The surface that the binder covered on its target, a bacterial protein of the pyridoxamine 5'-phosphate oxidase family, was made largely of loops, bordered by strands and the beginning of a helix. The binder was a helical minibinder of 82 residues. Nothing was assayed, and every structure and effect on binding described here was a model's prediction.

Target sequence: MANDARGSIVLTADMRAVIRSAHLCFAATVTPEGLPNLSPKGTIRIWDDHRVFFLDIASPGTRANLAVHPWMELNVVDQLSRRGYRFFGHSTLHASGEIFERAVRIVVGDEKARYPVQSVVLLEVHRAAPLISPGYWHVADESAMRAQWRERRVALERDFEDHLKLQGVFRVDR

Starting binder: MRSSRRLTPEEREERRRLLALARKRIRALARLANDADGERALRWAQEELAEAEASDDLDEVRSFLDALFIVWWEYAYENPWR

A model of the two together, with the target as the first chain:
């Protein structure tokens, strides 16, 4: 496992690819009372070899928790490939300055959207561990897994439409 | 950047549909907002809606709706236990 003198790790190419593909992650933080908190974040991005960030758009609970307990975990999983990573590390909050401005420019440029950003959460990654579906015991690679889960979604949509026909939403002349 | 142009009838209908959805989501946000962050998000959404209604640029309306979805999602599920 690659670490620098500060205890952080180097993000691998696969870790970076998962972050770019998932787009949605869940941030685990601890309240001042020591209770768990889990909230969705839609703006996760890579900062550099050791750090990721997300925008604090309207996250007062997450912000308050991190101000007291800066250690957190991000869980990043691609729903189609059924794999991803958990990232644990130390956060800092940036309401202004170069880190804030760069982070906002990255996300706004990618998405062409003007978010009401309160601050930026910058996470120095200290540990990462893979999350891999046991479905890979039976499916050879990621392309096959993605195809399987796309197909399952199509089947679920057909089942729902059949249910609607039986309830009289759509009549067949027979 | 795109120059302003006349929208086709189909594009005008799509614009109307997206703006109606945005208004519905903003009303939902207004009922949900109960702190300074929620009030800031609501003010942002109302200001962006006004800009979108004044613009004939369909791509700007689409971008606004995408951003509104993200802002709503993150605020609504930040702490559902309070």
């Amino acid at each position: 496992m690659a670490n620098d003198a500060r205890g952080s790790i180097v993000l691998t190419a696969d870790m970076r690819a998962v972050i770019r593909s998932a787009h949605l992650c869940f941030a685990a933080t601890v309240t001042p009372e020591g209770l768990p908190n889990l909230s969705p974040k839609g703006t996760i991005r890579i900062w550099d070899d050791h750090r990721v960030f997300f925008l604090d758009i309207a996250s007062p609970g997450t912000r308050a928790n991190l101000a007291v307990h800066p250690w957190m975990e991000l869980n990043v999983v691609d729903q189609l490939s059924r794999r991803g990573y958990r990232f644990f590390g130390h956060s800092t909050l940036h309401a202004s300055g170069e880190i804030f401005e760069r982070a906002v420019r990255i996300v706004v440029g990618d998405e062409k959207a003007r978010y009401p950003v309160q601050s930026v959460v910058l996470l120095e990654v200290h540990r990462a561990a893979p999350l891999i579906s046991p479905g890979y015991w039976h499916v050879a690679d990621e392309s096959a897994m993605r195809a399987q889960w796309r197909e399952r979604r199509v089947a679920l949509e057909r089942d729902f439409e059949d249910h609607l026909k039986l309830q009289g939403v759509f009549r067949v002349d027979r | 950047m795109r120059s302003s142009r006349r929208l086709t009838p189909e594009e005008r209908e799509e614009r109307r549909r997206l703006l109606a959805l945005a208004r519905k989501r903003i009303r939902a946000l207004a009922r949900l907002a109960n702190d300074a962050d929620g009030e800031r998000a609501l003010r942002w959404a109302q200001e962006e809606l006004a800009e979108a209604e004044a613009s004939d640029d369909l791509d700007e309306v689409r971008s606004f709706l995408d951003a509104l979805f993200i802002v709503w999602w993150e605020y609504a599920y930040e702490n559902p236990w309070r």

At the outset, the binder's third helix laid A67, I70 and V71 against target Y115, and W73 and Y77 against target P40, while its E78 reached target K41 and the helix beginning at target P60. From the second helix, binder D37, R40 and W44 met target R63, Q118 and P116, respectively. Each round mutated the incumbent, the best design so far. Mutations always refer to the binder.

In round 1, what D59E produced was unaltered predicted binding. Neither aspartate nor the longer glutamate kept a steady hold on the target from this position in the third helix, and the starting design remained the incumbent.

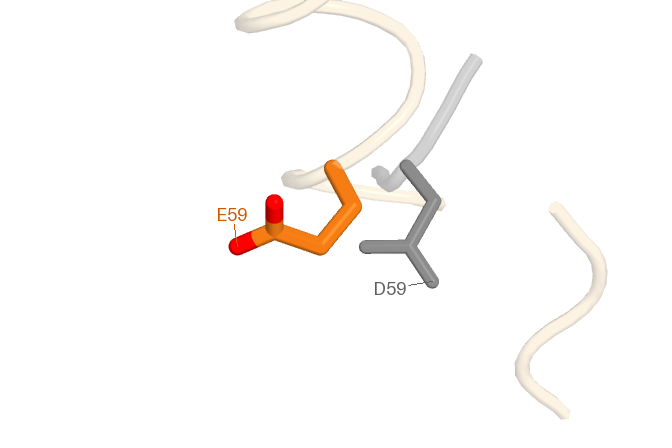
The D59E site, with no target residue near enough to draw; close-ups show the old side chain in gray, the new in orange and target residues in blue. The close-ups each come from a single predicted structure, whose polar contacts are dashed; the description keeps to bonds found in a majority of the models.

With the incumbent as the baseline, I70G+Y75F lowered predicted affinity in round 2. In the third helix, binder I70 had rested on target Y115, and binder Y75 on target A58. Glycine removes a hydrophobic side chain and tends to destabilize helices, while phenylalanine lacks tyrosine's hydroxyl. Either could have mattered, but the variant could not be placed reliably on the target, and both were discarded.

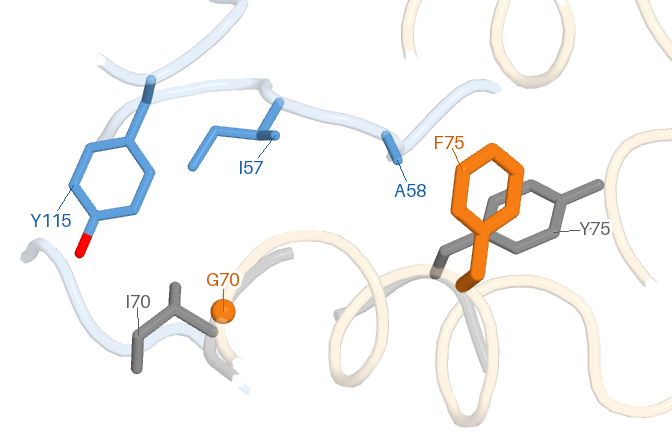
I70G+Y75F, with target I57, A58 and Y115.

D35Q, in round 3, probably impaired binding, according to the model. Binder D35, in the loop before the second helix, had only grazed target P60, which hardly explained the result, and the variant's binding mode was uncertain. Aspartate may have helped to shape that loop, and it was retained.

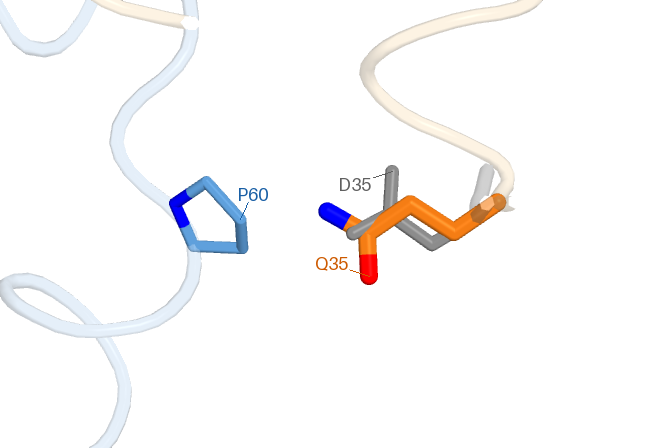
D35Q, with target P60.

Round 4 predicted that P80A, if tested, would come out level with the incumbent. Neither residue at this position in the binder's tail engaged the target steadily. Contacts shifted elsewhere, with binder E74 exchanging a hydrogen bond to the target G42 backbone for one to target S59, but the mutation was not kept.

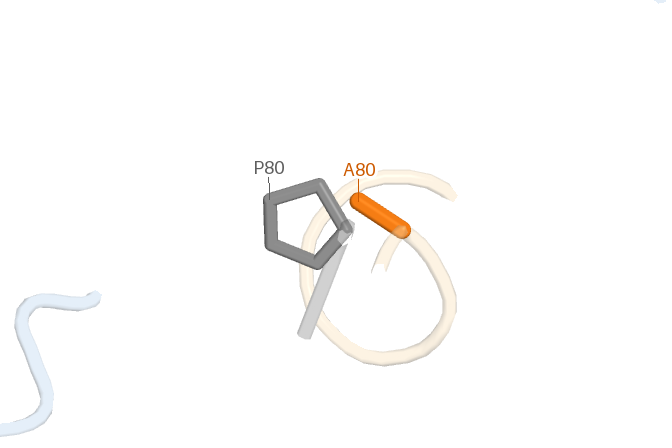
P80A, with no target residue close enough to show.

The E74N variant of round 5 was a worse predicted binder than the incumbent. From the third helix, binder E74 had lain against target K41 and hydrogen-bonded to the target G42 backbone. Asparagine is shorter and uncharged, so lost reach or charge was a plausible cause, although the modelled complex was too uncertain to confirm it. Glutamate stayed.

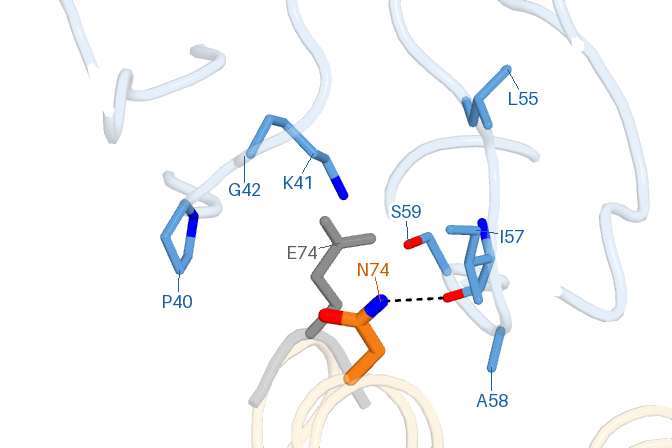
E74N, with target residues including K41, G42, I57 and S59.

With A30K+S63A in round 6, the modelled association seemed to hold. Binder position 30, in the first helix, had no lasting target contact as either residue. In the third helix, S63 had likewise had none, and alanine merely brushed target E111, K112 and A113. The pair was not adopted.

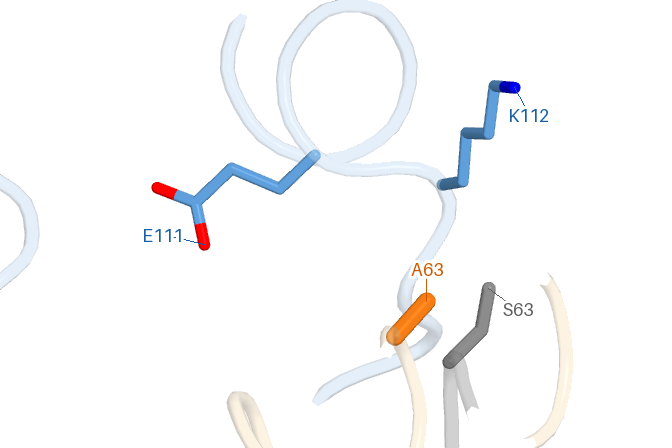
S63A, with target E111 and K112.

What E78D produced in round 7 was tighter predicted binding. Near the end of the third helix, aspartate preserved the glutamate's salt bridge to target K41 and its hydrogen bonds to target S39 and T62 and to the backbone of target G61 and T62. Such a site suits a carboxylate, since the first turn of a helix offers unpaired backbone NH groups. The shorter residue packed less against target P60 and T62 but added a hydrogen bond from its backbone to target N37, while binder Y75 reached target P60 and binder N79 met target N37. It may therefore have seated the helix more closely. This variant became the incumbent.

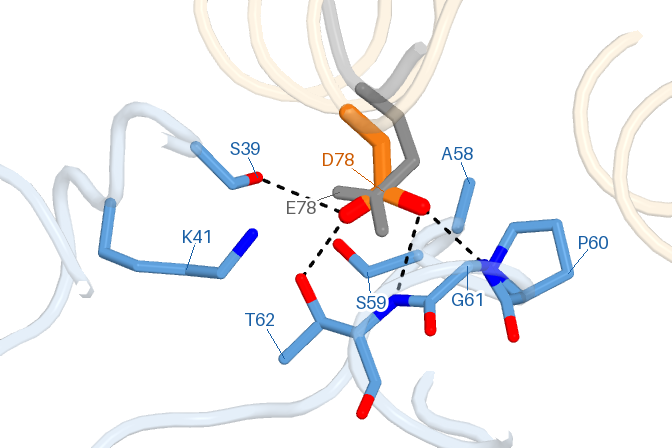
E78D, with target residues including S39, K41, G61 and T62.

Against that baseline, Y77S raised predicted affinity in round 8 and was carried forward. Serine, like tyrosine, lay against target P40. The larger change was a helical turn away, where binder E74 left target K41 and G42 to pack against target I57 and hydrogen-bond to its backbone, despite nearing the like charge of target D56. Removing the bulky ring may have let the helix settle differently.

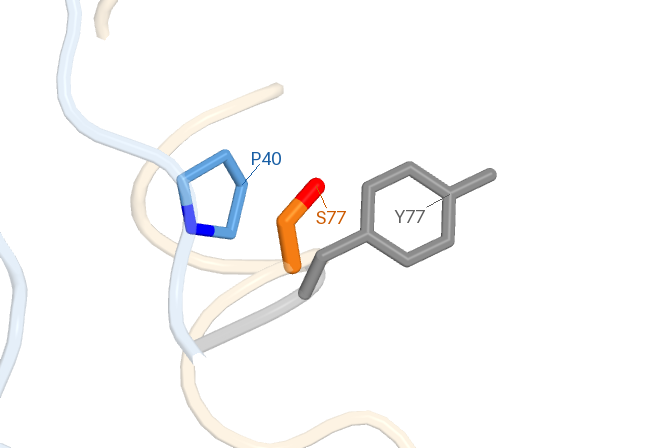
Y77S, with target P40.

In round 9, A41L probably improved binding, and by a large predicted margin. Alanine in the second helix had made no stable target contact, whereas leucine reached both target A58 and P116, apparently filling a hydrophobic gap between two loops. Binder D57 also gained a salt bridge to target K112, against which binder D59 and S63 now packed, although binder V71 lost touch with target I57. The leucine joined the incumbent.

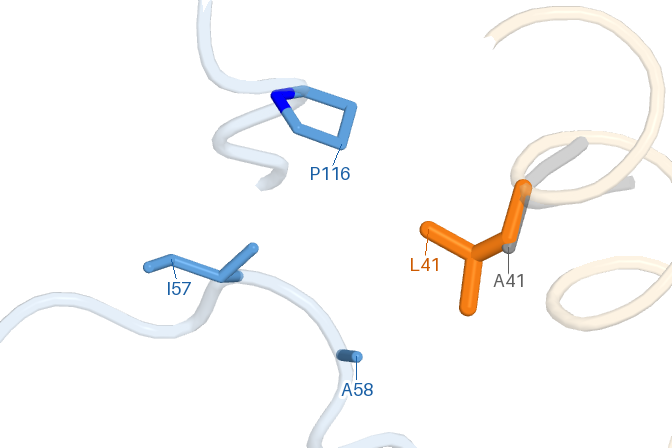
A41L, with target I57, A58 and P116.

The prediction in round 10 was that S77Y, if tested, would fall far behind the incumbent. The restored tyrosine touched target P40 just as serine had, but salt bridges from binder D37 to target R63 and from binder D57 to target K112 disappeared. New hydrogen bonds to target Q118 and S59 evidently did not compensate. Together with round 8, this suggested that bulk here disturbed the wider fit, and serine was retained.

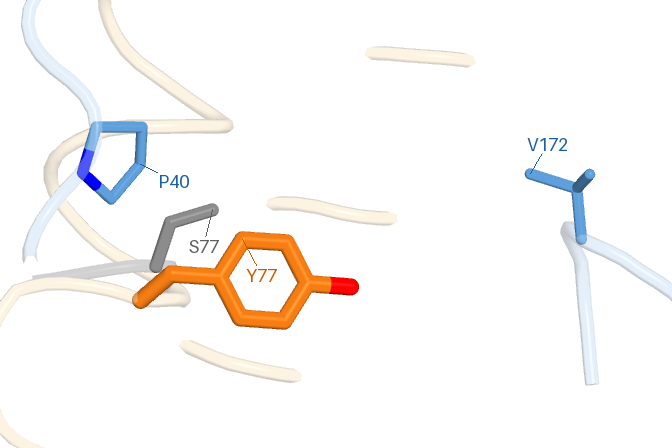
S77Y, with target P40 and V172.

The A67N+W72F variant of round 11 was a much poorer predicted binder than the incumbent. Both sites lay in the third helix. Binder A67 had rested on target Y115, and asparagine touched target A113 as well, while neither aromatic residue at binder position 72 held the target. Binder R40 lost its backbone hydrogen bond to target P116 and its packing on target Q118, and binder D57 lost its salt bridge to target K112. A larger polar group may have fitted poorly against the target's ring, or the smaller aromatic may have altered the binder's own packing. The two could not be separated, and neither was kept.

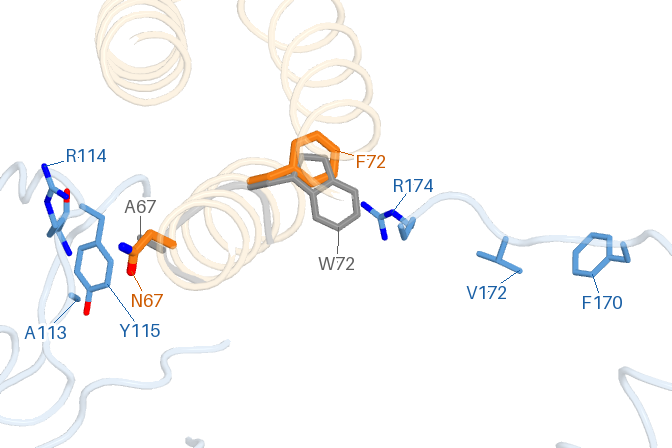
A67N+W72F, with target residues including A113, R114 and Y115.

With E48R in round 12, the modelled association seemed to deteriorate. In the second helix, binder E48 had by then formed a salt bridge with target R114, whereas arginine found no steady partner. Binder W44 also lost its hydrogen bond to the target R114 backbone, and binder D57 and D59 let go of target K112. Reversing the charge plausibly loosened the hold on this basic loop, and the incumbent stood.

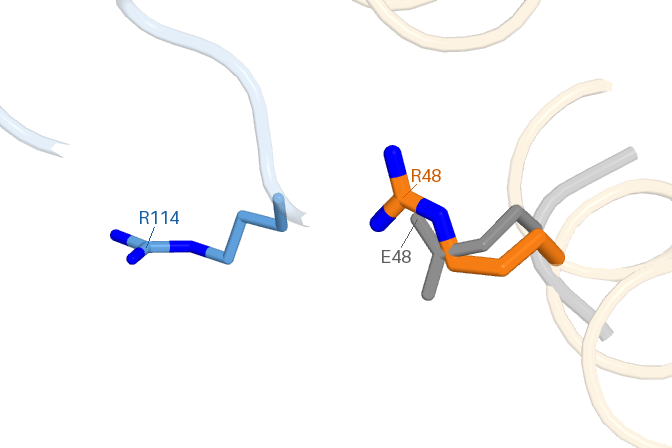
E48R, with target R114.

What E51R+I70Y produced in round 13 was stronger predicted binding, and both mutations were adopted. In the third helix, binder I70 had packed on target Y115; tyrosine instead lay against target G42, T43 and I57 and hydrogen-bonded to the G42 backbone, as befits a ring with a polar tip. In the second helix, binder E51 had formed a salt bridge with target R114, whereas arginine packed against it despite their like charges. The salt bridge from binder E48 to that target residue was also lost. The tyrosine offered the readier chemical explanation, but neither mutation was tried alone.

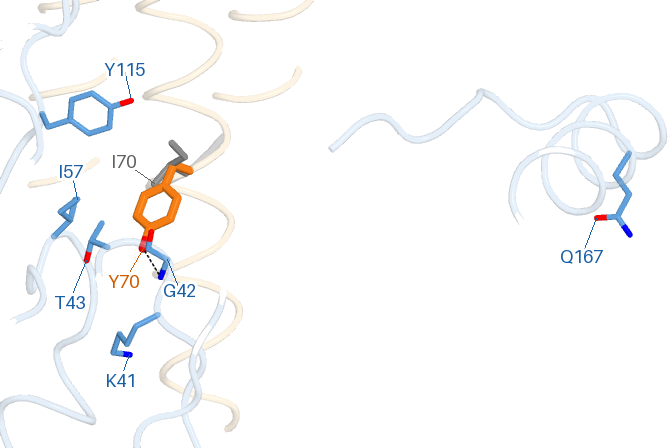
I70Y, with target residues including G42, T43, I57 and Y115.

Relative to the new incumbent, P80A kept predicted affinity at baseline in round 14. As before, neither proline nor alanine in the tail made sustained contact with the target, and proline remained.

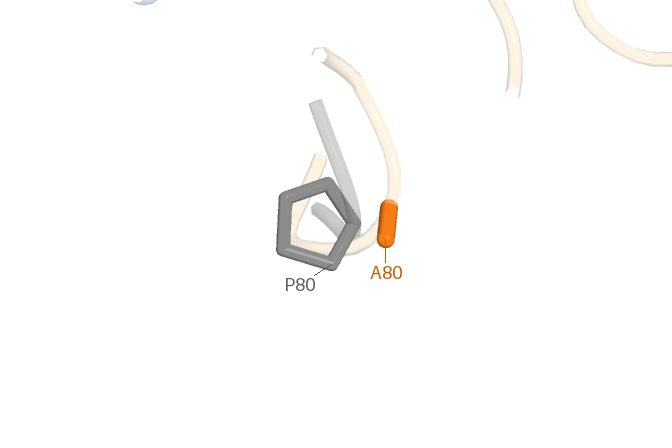
P80A, with no target residue within drawing distance.

S4G+D59E, in round 15, probably made no difference to binding, as modelled. Binder position 4, near the amino terminus, had no steady target contact as serine or glycine. Binder D59 now packed on target K112, and glutamate did the same with the same charge. The incumbent was unchanged.

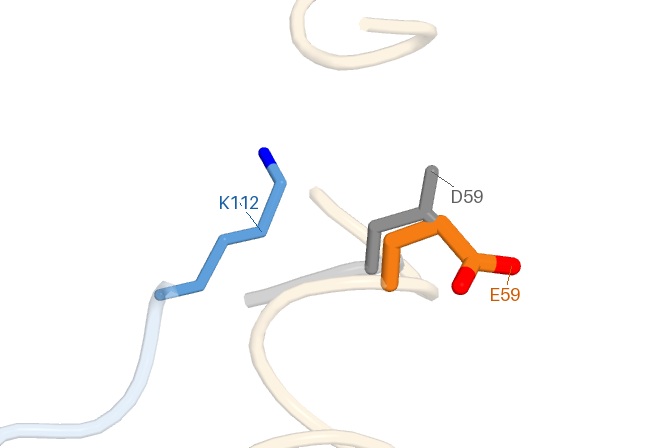
D59E, with target K112.

The best design overall was thus the one from round 13, carrying A41L+E51R+I70Y+Y77S+E78D. It was predicted to bind far better than the starting design, with a confidently modelled interface.

Final binder: MRSSRRLTPEEREERRRLLALARKRIRALARLANDADGERLLRWAQEELARAEASDDLDEVRSFLDALFYVWWEYASDNPWR

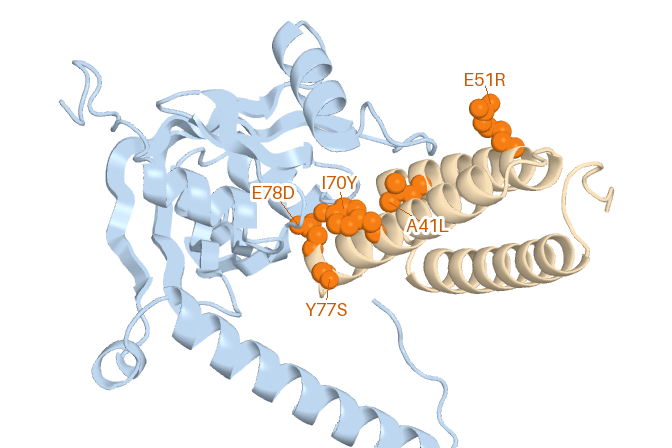
The final complex, with the target in pale blue, the binder in pale orange and side chains that differ from the start as orange spheres.

For this target, the predictions favored a hydrophobic leucine at binder position 41 to span target A58 and P116, a short carboxylate at binder position 78 to meet target S39, K41, G61 and T62, and a small residue at binder position 77 beside target P40. They preferred glutamate to asparagine at binder position 74, which finally engaged the backbone of target I57 to S59, and glutamate to arginine at binder position 48, facing target R114. Tyrosine at binder position 70, against target G42, T43 and I57, was favored in combination with arginine at 51. Binder D37, R40, W44, D57 and W73 also carried the modelled interface, though none was varied, while the mutations tried at binder positions 4, 30, 59, 63 and 80 mattered little. The predictions argued most strongly against tyrosine at binder position 77 and the A67N+W72F pair, and also against I70G+Y75F and D35Q.